The starting design is an antibody Fv, modelled against a helical face of an Hpt domain protein from Rhodobacterales. All structures and binding effects here are predictions from computer models of the interface, not measurements.

Target: MIDWARVRELQDEIGADDFGEIVEVFMEEVEAAIGALPDADKGSELEELMHLIKGCAWNLGFRELGKLCAAGEAAAEAGNGGSVDIDAVMQAFEAAQKVFTEGLQEQRVA

Starting design: VH: EVQLVESGGGLVKPGGSLKLSCTASGFTDDDNRESWVRQTPEKRLEWVAFIRSGGGNKYYPDTVKGRFTISRDNAENTLYLQMSSLKSEDTAIYYCAREDVGFMRYWGLGTTLTVSS VL: DIQMTQSPSSLSASLGGRVTITCKASQDIFINNAWYQHKPGKGPRLLIHYIKILVPGIPSRFSGSGSGRDYSFSISNLEPEDVATYYCLQERFYMSFGAGTKLELK

Predicted structure:
């Protein structure tokens, strides 16, 4: 599920000319952070990666990804980083990215 | 509305100790970081401690590690900075700050520490 | 540790004008750049985070840009309330602030 009200708010904050660029930057950062998850320690490295992905997810309106990463951040902080389902995080990002990209294209055609 | 109020600043001799407090109000329940940041007499801003609002991991730069301790009393919604072995270079205005969306957005007005013989 | 080299250290500009402040990071900080305004007797005020996203309530005459190691911040249509010191920040690895830029009006 994409929070499209948040997406429109982000568009207004940045302006139409810069929106595509900042979205690309957020996507690249999330992709890089997700790529680092398998090799991250289950303590502070995982916590920081979850925090980064959470921040990007909230800005992009990726509600499910944001919730998973908030829970993952809390679990890593509490010493339970081994319980974090990294595959679920990866899948949530891929699903959100697809829905987001398709939704933006539909808005632009219309 | 969101407010952060620092207190506990004062004049301390080198080698002394002091505890700063920051009382927060108007925040909703969230899991965001809180910090202490200081402004030196030269007007530089320096981070001195981080903690999550739930009281989890604590982080410090090397300049204060081992001398400063950040802590939180969740029942009182109060952030603390315990400082010991104070040096003249610790003289600064100390701000508490609270994260929103990845960066420190809410700040107090600061409390002044002077370390002088 | 990541150093933020901010320039210039001071600026003087006319009302209605435009100023630009730059920061160079000692290593890549990607999206983890923010800009703060500070006035005496007040706490720092977050203006821009994630390079170019305005914080709610901040006027659109403030703007940011950058990538990698090089970041810039601009104020257009300068107003008297913009007299302040401005700081860049990185939060890729802990926090580091630039040395600050003092803005004055001519």
């Amino acid at each position: 599920m994409i929070d499209w009200a948040r997406v429109r708010e982000l568009q207004d904050e940045i302006g139409a000319d810069d929106f595509g660029e900042i979205v690309e930057v957020f996507m690249e950062e999330v992709e890089a952070a997700i790529g680092a998850l398998p090799d991250a320690d289950k303590g502070s490295e995982l916590e920081e990666l979850m925090h980064l992905i959470k921040g990007c997810a909230w800005n992009l309106g990726f509600r499910e990804l944001g919730k998973l990463c908030a829970a993952g951040e809390a679990a890593a902080e509490a010493g339970n980083g081994g319980s974090v389902d990294i595959d679920a995080v990866m899948q949530a990002f891929e699903a959100a990215q697809k829905v987001f990209t398709e939704g933006l294209q539909e808005q632009r055609v219309a | 509305e969101v407010q952060l109020v620092e207190s506990g600043g004062g004049l301390v001799k080198p080698g002394g100790s002091l505890k700063l407090s920051c009382t927060a109000s108007g925040f909703t329940d969230d899991d965001n970081r809180e910090s202490w940041v200081r402004q030196t007499p030269e007007k530089r801003l320096e981070w001195v401690a981080f903690i999550r609002s739930g009281g989890g991991n604590k982080y410090y730069p090397d300049t204060v590690k081992g001398r400063f301790t950040i802590s939180r009393d969740n029942a009182e919604n109060t952030l603390y900075l315990q400082m010991s072995s104070l040096k003249s270079e610790d003289t600064a205005i100390y701000y508490c700050a609270r994260e929103d969306v990845g960066f420190m957005r809410y700040w107090g007005l600061g409390t002044t520490l002077t370390v002088s013989s | 540790d990541i150093q933020m080299t901010q320039s210039p250290s001071s600026l003087s500009a006319s009302l209605g004008g435009r100023v630009t402040i730059t920061c160079k990071a000692s290593q890549d900080i990607f999206i983890n750049n923010a800009w703060y305004q500070h006035k005496p007797g007040k706490g720092p005020r977050l203006l821009i985070h994630y390079i170019k996203i305005l914080v709610p309530g901040i006027p659109s005459r403030f703007s940011g840009s950058g990538s990698g190691r090089d970041y810039s911040f601009s104020i257009s249509n300068l107003e008297p309330e913009d007299v302040a010191t401005y700081y860049c920040l990185q939060e890729r690895f802990y926090m580091s602030f630039g040395a600050g830029t003092k803005l004055e009006l001519k």

Numbering runs sequentially along each chain. Heavy-chain Arg33 and Arg52 form salt bridges with an acidic patch of target Glu47, Glu48, Glu73 and Glu77, beside target His51. Light-chain Ile31, Tyr50 and Ile53 cover a hydrophobic patch around target Phe26. Each design edits the running best, initially this Fv.

## Design 1

Is predicted binding increased, decreased or unchanged by heavy-chain S53P? Decreased. This CDR-H2 serine has no steady hold on the target, and the proline variant cannot be placed with confidence. The contacts do not explain the loss, and the starting design stays.

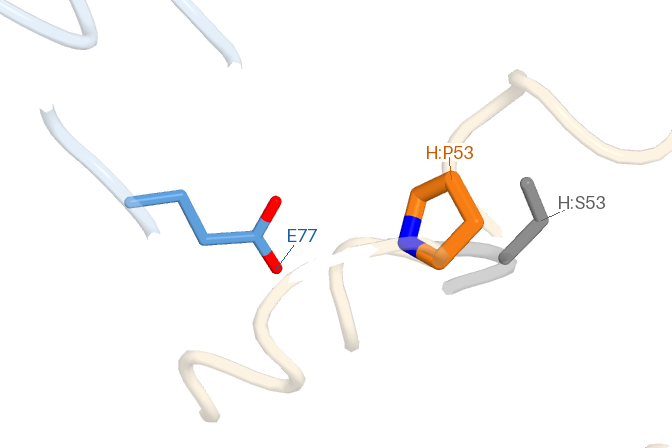
Heavy-chain S53P is overlaid on the earlier pose near target Glu77, with the old side chain gray, the new orange and the target blue. The close-ups each come from a single predicted structure, whose polar contacts are dashed; some don't hold up in repeat predictions, and the text doesn't count them.

## Design 2

Does heavy-chain G102Y reduce predicted binding? No, it increases it greatly. Glycine at this CDR-H3 position only grazes target His51, whereas tyrosine packs against His51 and Leu52, probably filling vacant space. Heavy-chain Arg33 also gains salt bridges to target Glu47 and Glu73, and heavy-chain Glu99 one to Lys54. This becomes the running best.

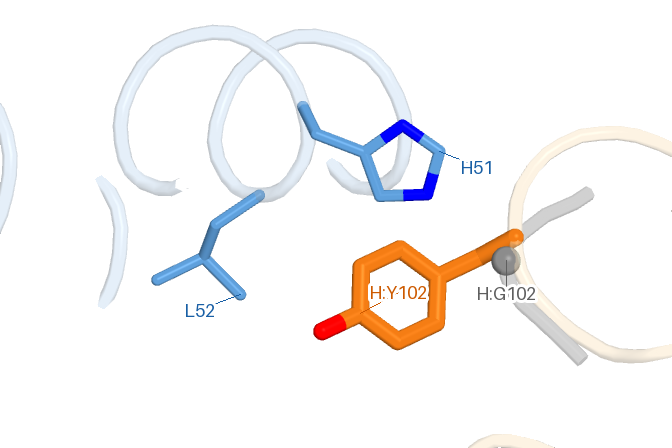
Heavy-chain G102Y is shown with target His51 and Leu52.

## Design 3

Does modelled binding survive heavy-chain R33Y and V101D intact? No, it weakens sharply, and no reliable pose emerges. Arg33 in CDR-H1 pairs with target Glu47, Glu48 and Glu73, while Val101 in CDR-H3 rests on target Gly55 and Trp58. Removing a positive charge and adding a negative one plausibly suits this acidic face poorly, though either edit could be responsible. Neither is kept.

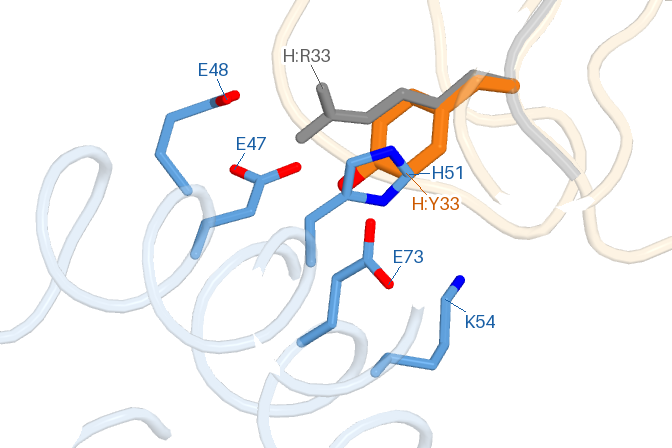
Heavy-chain R33Y is overlaid on the earlier pose near target Glu47, Glu48, His51 and Glu73.

## Design 4

Is predicted binding preserved in the heavy-chain R52S variant? Preserved and improved. Arginine's salt bridges to target Glu73 and Glu77 go, but serine hydrogen-bonds to Glu77. The backbones of heavy-chain Gly54 and Gly55 join it, while that of Asn57 lets go. A small side chain seems to let CDR-H2 settle around the carboxylate. The edit carries forward.

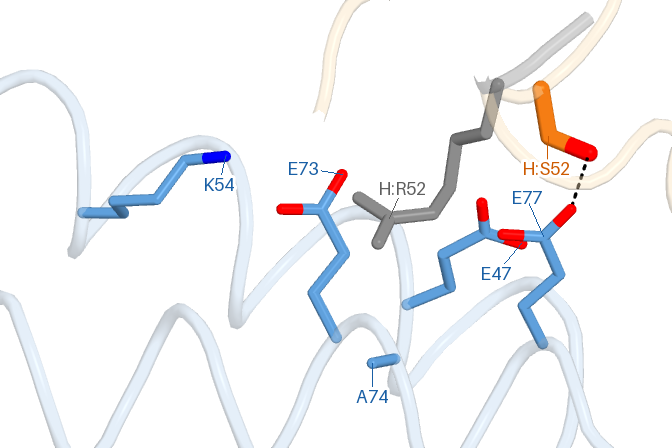
Heavy-chain R52S is shown with target Glu73 and Glu77.

## Design 5

Would heavy-chain D31F with light-chain K52F tighten or loosen the modelled grip? Neither, likely. Heavy-chain position 31 makes no lasting contact either way. In CDR-L2, phenylalanine keeps lysine's packing on target Ile22 and gives up its salt bridge to Asp18, suggesting that bridge is dispensable. The running best stands.

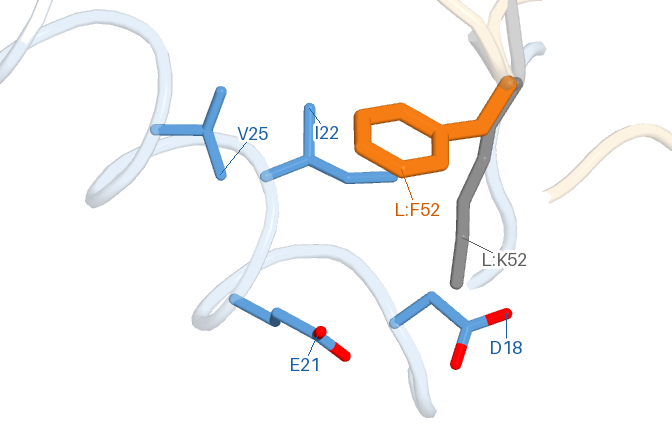
Light-chain K52F is shown with target Asp18 and Ile22.

## Design 6

Is predicted binding increased, decreased or unchanged by heavy-chain G56Y with light-chain K52R? Essentially unchanged. Tyrosine keeps the backbone hydrogen bond to target Glu77 and adds packing there. Arginine bridges to target Glu21 as well as Asp18, while light-chain Ile31 slips off target Val25. The added contacts bring no net gain, and neither edit is kept.

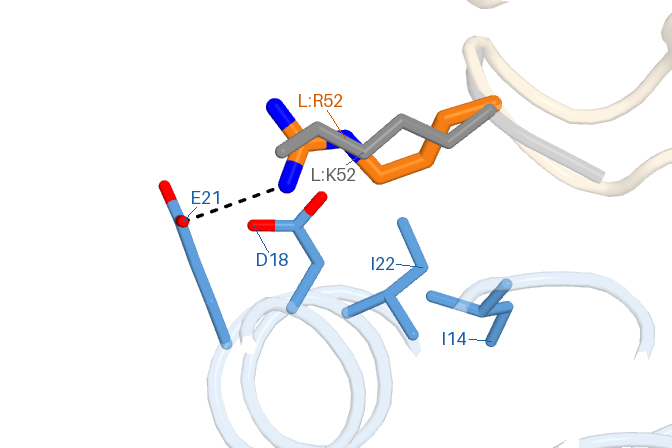
Light-chain K52R is shown with target Asp18, Glu21 and Ile22.

## Design 7

Do light-chain F30S and L54R reduce predicted binding? No, they increase it. In CDR-L1, serine replaces a ring lying against target Glu29 with a hydrogen bond, plausibly a better match for a carboxylate. In CDR-L2, arginine keeps leucine's backbone bond to target Glu13 and adds hydrogen bonds to the backbone of Asp12 and Glu13. Their contributions cannot be separated, and both carry forward.

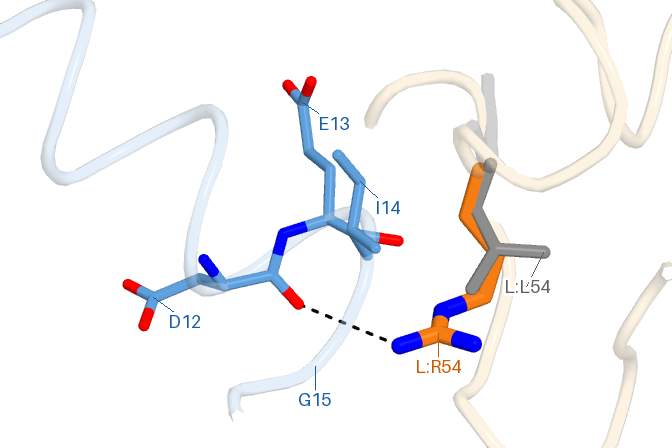
Light-chain L54R is shown with target Asp12 and Glu13.

## Design 8

Does modelled binding survive heavy-chain Y102I intact? No, it weakens. Isoleucine still packs on target His51 but loses Leu52, so a shorter, branched side chain apparently cannot cover what the ring does. Tyrosine stays.

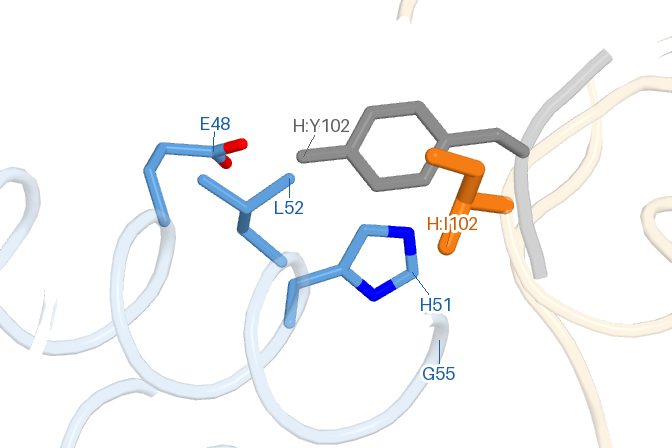
Heavy-chain Y102I is shown with target His51 and Leu52.

## Design 9

Is predicted binding preserved with heavy-chain S52K and light-chain Y50L? No, it is greatly reduced. Lysine trades serine's hydrogen bond to target Glu77 for salt bridges to Glu47 and Glu48. Leucine keeps tyrosine's contact with target Phe26 but misses Asn59. Either change could be costly, and the new charge pairs do not rescue the design. Both edits are dropped.

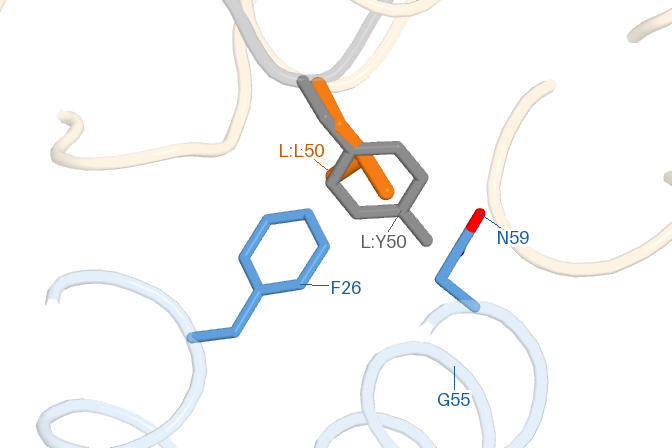
Light-chain Y50L is shown with target Phe26 and Asn59.

## Design 10

Would heavy-chain S53P with light-chain K52A tighten or loosen the modelled grip? Tighten it. Proline, like serine, only brushes target Glu77. Alanine gives up salt bridges to target Asp18 and Glu21 and sits against Ile22, while light-chain Ile31 gains target Leu52. A smaller residue may let the light chain nestle closer. S53P alone fared worse, but in a different background, so the credit remains uncertain. Both edits join the running best.

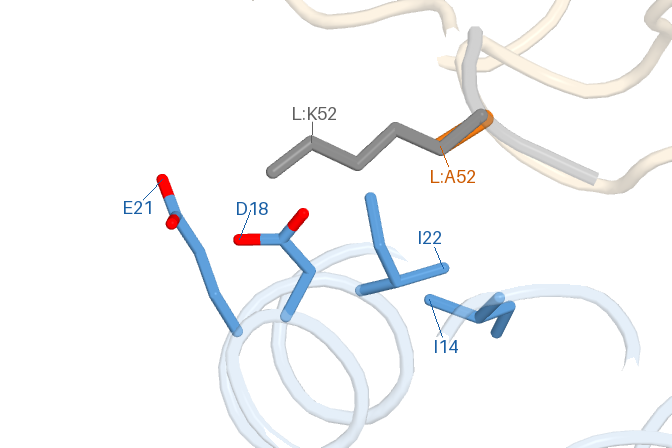
Light-chain K52A is shown with target Asp18, Glu21 and Ile22.

## Design 11

Is predicted binding increased, decreased or unchanged by heavy-chain Y102S? Decreased. Serine scarcely reaches target His51 and leaves Leu52 behind. Neighbouring heavy-chain Val101 also loses its hold on target His51 and Lys54, although heavy-chain Glu99 gains a hydrogen bond to His51. The ring may help seat the whole loop, and it stays.

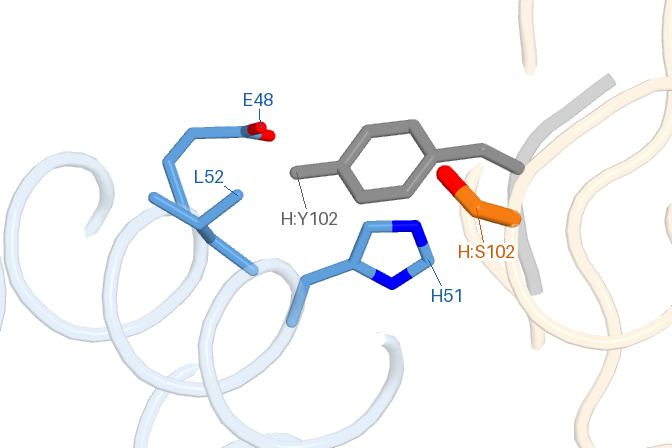
Heavy-chain Y102S is shown with target His51 and Leu52.

## Design 12

Do heavy-chain Y59W and light-chain Y50S reduce predicted binding? Yes, greatly. Either ring at heavy-chain 59 only skims the acidic patch. Serine keeps target Phe26 but loses Asn59, and heavy-chain Val101 comes away from target His51 and Lys54. Losing the light-chain ring is the likelier cause, though it is not tested alone. The running best stands.

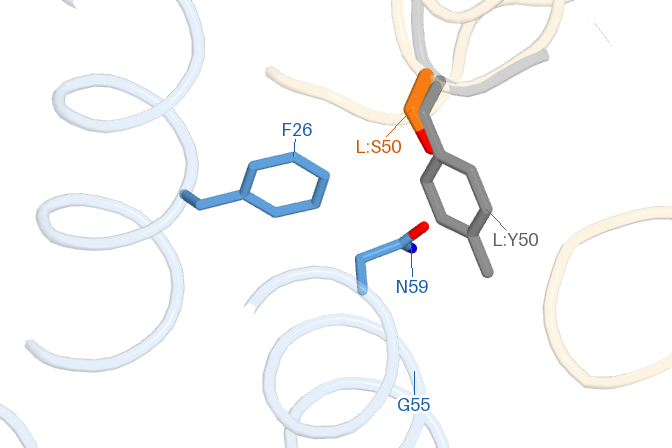
Light-chain Y50S is shown with target Phe26 and Asn59.

## Design 13

Does modelled binding survive heavy-chain G56A intact? Yes, essentially intact. Alanine keeps the backbone hydrogen bond to target Glu77 and adds packing against it. As with tyrosine here, the side chain seems to matter little, probably because the backbone does the work. Glycine stays.

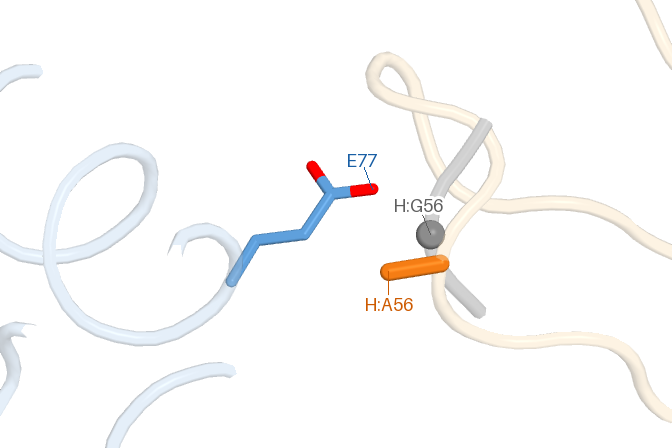
Heavy-chain G56A is shown with target Glu77.

## Design 14

Is predicted binding preserved with heavy-chain G54M and light-chain I31A? No, it falls steeply. Methionine retains the backbone bond to target Glu77. Isoleucine packs against target Val25, Phe26, Glu29 and Leu52, whereas alanine only grazes Val25, and heavy-chain Val101 again loses His51 and Lys54. The lost hydrophobic packing is the probable cause, though methionine may contribute. Neither edit is kept.

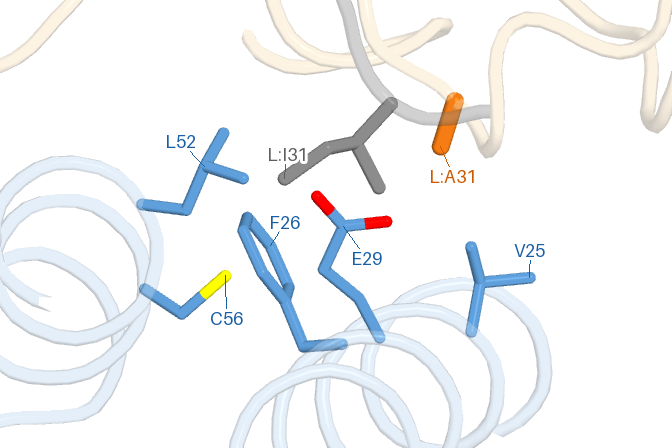
Light-chain I31A is shown with target Val25, Phe26, Glu29 and Leu52.

## Design 15

Would heavy-chain Y102W tighten or loosen the modelled grip? Loosen it. Tryptophan packs on target His51 and Leu52 and even hydrogen-bonds to the His51 backbone. However, heavy-chain Val101 loses packing on His51, and light-chain Ser30 on target Glu29. The larger ring may nudge its neighbours aside, and tyrosine stays.

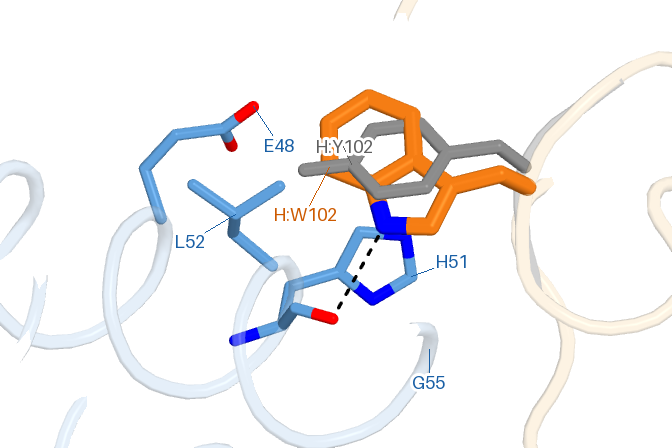
Heavy-chain Y102W is shown with target His51 and Leu52.

## Design 16

Is predicted binding increased, decreased or unchanged by heavy-chain S52Y? Decreased. Tyrosine gives up the hydrogen bond to target Glu77 and lies against Glu47 and His51, while heavy-chain Arg33 loses its salt bridge to target Glu48. Together with arginine and lysine, this suggests that bulk fits poorly here. Serine stays.

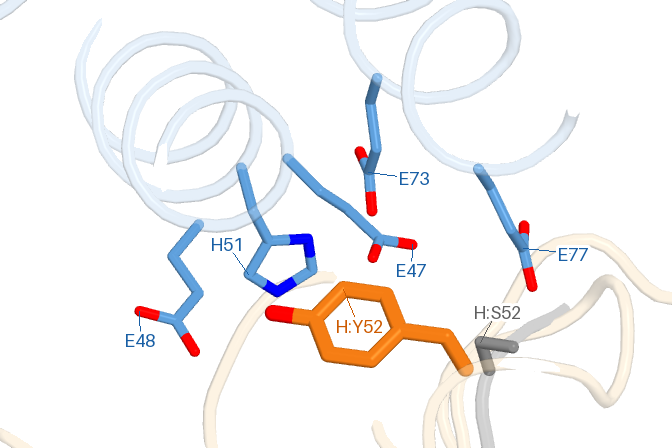
Heavy-chain S52Y is shown with target Glu47, His51 and Glu77.

## Design 17

Do light-chain I31S and Y50N reduce predicted binding? Yes, greatly. Both still touch target Phe26, with serine hydrogen-bonding to Glu29 and asparagine to Asn59. But isoleucine's packing on target Val25 and Leu52 disappears, and heavy-chain Val101 loses His51 and Lys54. Small polar groups appear to be poor substitutes for broad packing on this patch. Both edits are dropped.

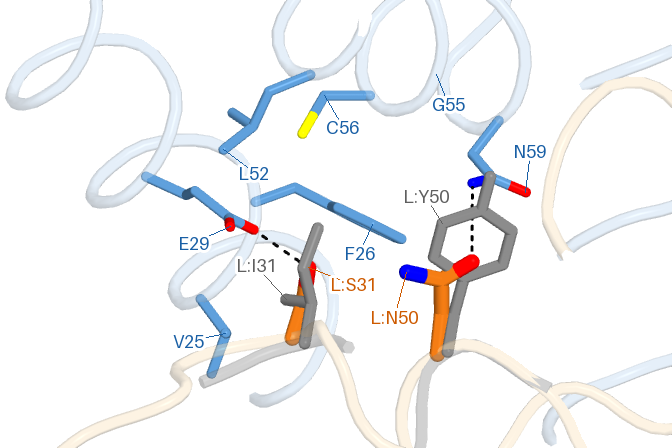
Light-chain I31S and Y50N are shown with target Val25, Phe26, Glu29, Leu52 and Asn59.

## What this target wants

The best overall is design 10, which has a confidently modelled interface and is predicted to bind far better than the start. It carries heavy-chain R52S, S53P and G102Y, and light-chain F30S, K52A and L54R.

Final design: VH: EVQLVESGGGLVKPGGSLKLSCTASGFTDDDNRESWVRQTPEKRLEWVAFISPGGGNKYYPDTVKGRFTISRDNAENTLYLQMSSLKSEDTAIYYCAREDVYFMRYWGLGTTLTVSS VL: DIQMTQSPSSLSASLGGRVTITCKASQDISINNAWYQHKPGKGPRLLIHYIAIRVPGIPSRFSGSGSGRDYSFSISNLEPEDVATYYCLQERFYMSFGAGTKLELK

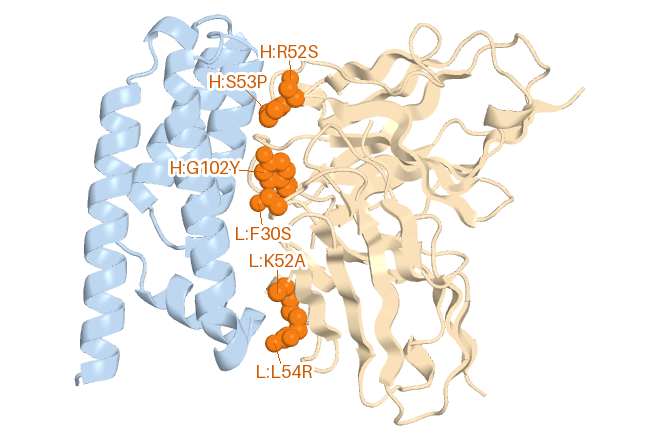
The final complex shows the target in pale blue, the binder in pale orange and side chains that differ from the start as orange spheres.

The predictions favor tyrosine at heavy-chain 102, spanning target His51 and Leu52, over both smaller and larger residues. They favor a small serine at heavy-chain 52, which joins the CDR-H2 backbone in holding target Glu77. Heavy-chain Arg33 and Val101 look worth keeping around target Glu48 and His51, though they are only tested together.

Around target Phe26, the predictions favor the bulky packing of light-chain Ile31 and Tyr50. Every design that shrinks either fares far worse, always alongside a second edit. At the rim, light-chain Ser30 and Arg54 supply hydrogen bonds and Ala52 a small nonpolar contact, each adopted as part of a pair.

The predictions argue against bulk at heavy-chain 52, small or polar replacements over the hydrophobic patch, and pursuing salt bridges for their own sake. Even on this acidic face, fit appears to matter more than added charge pairs.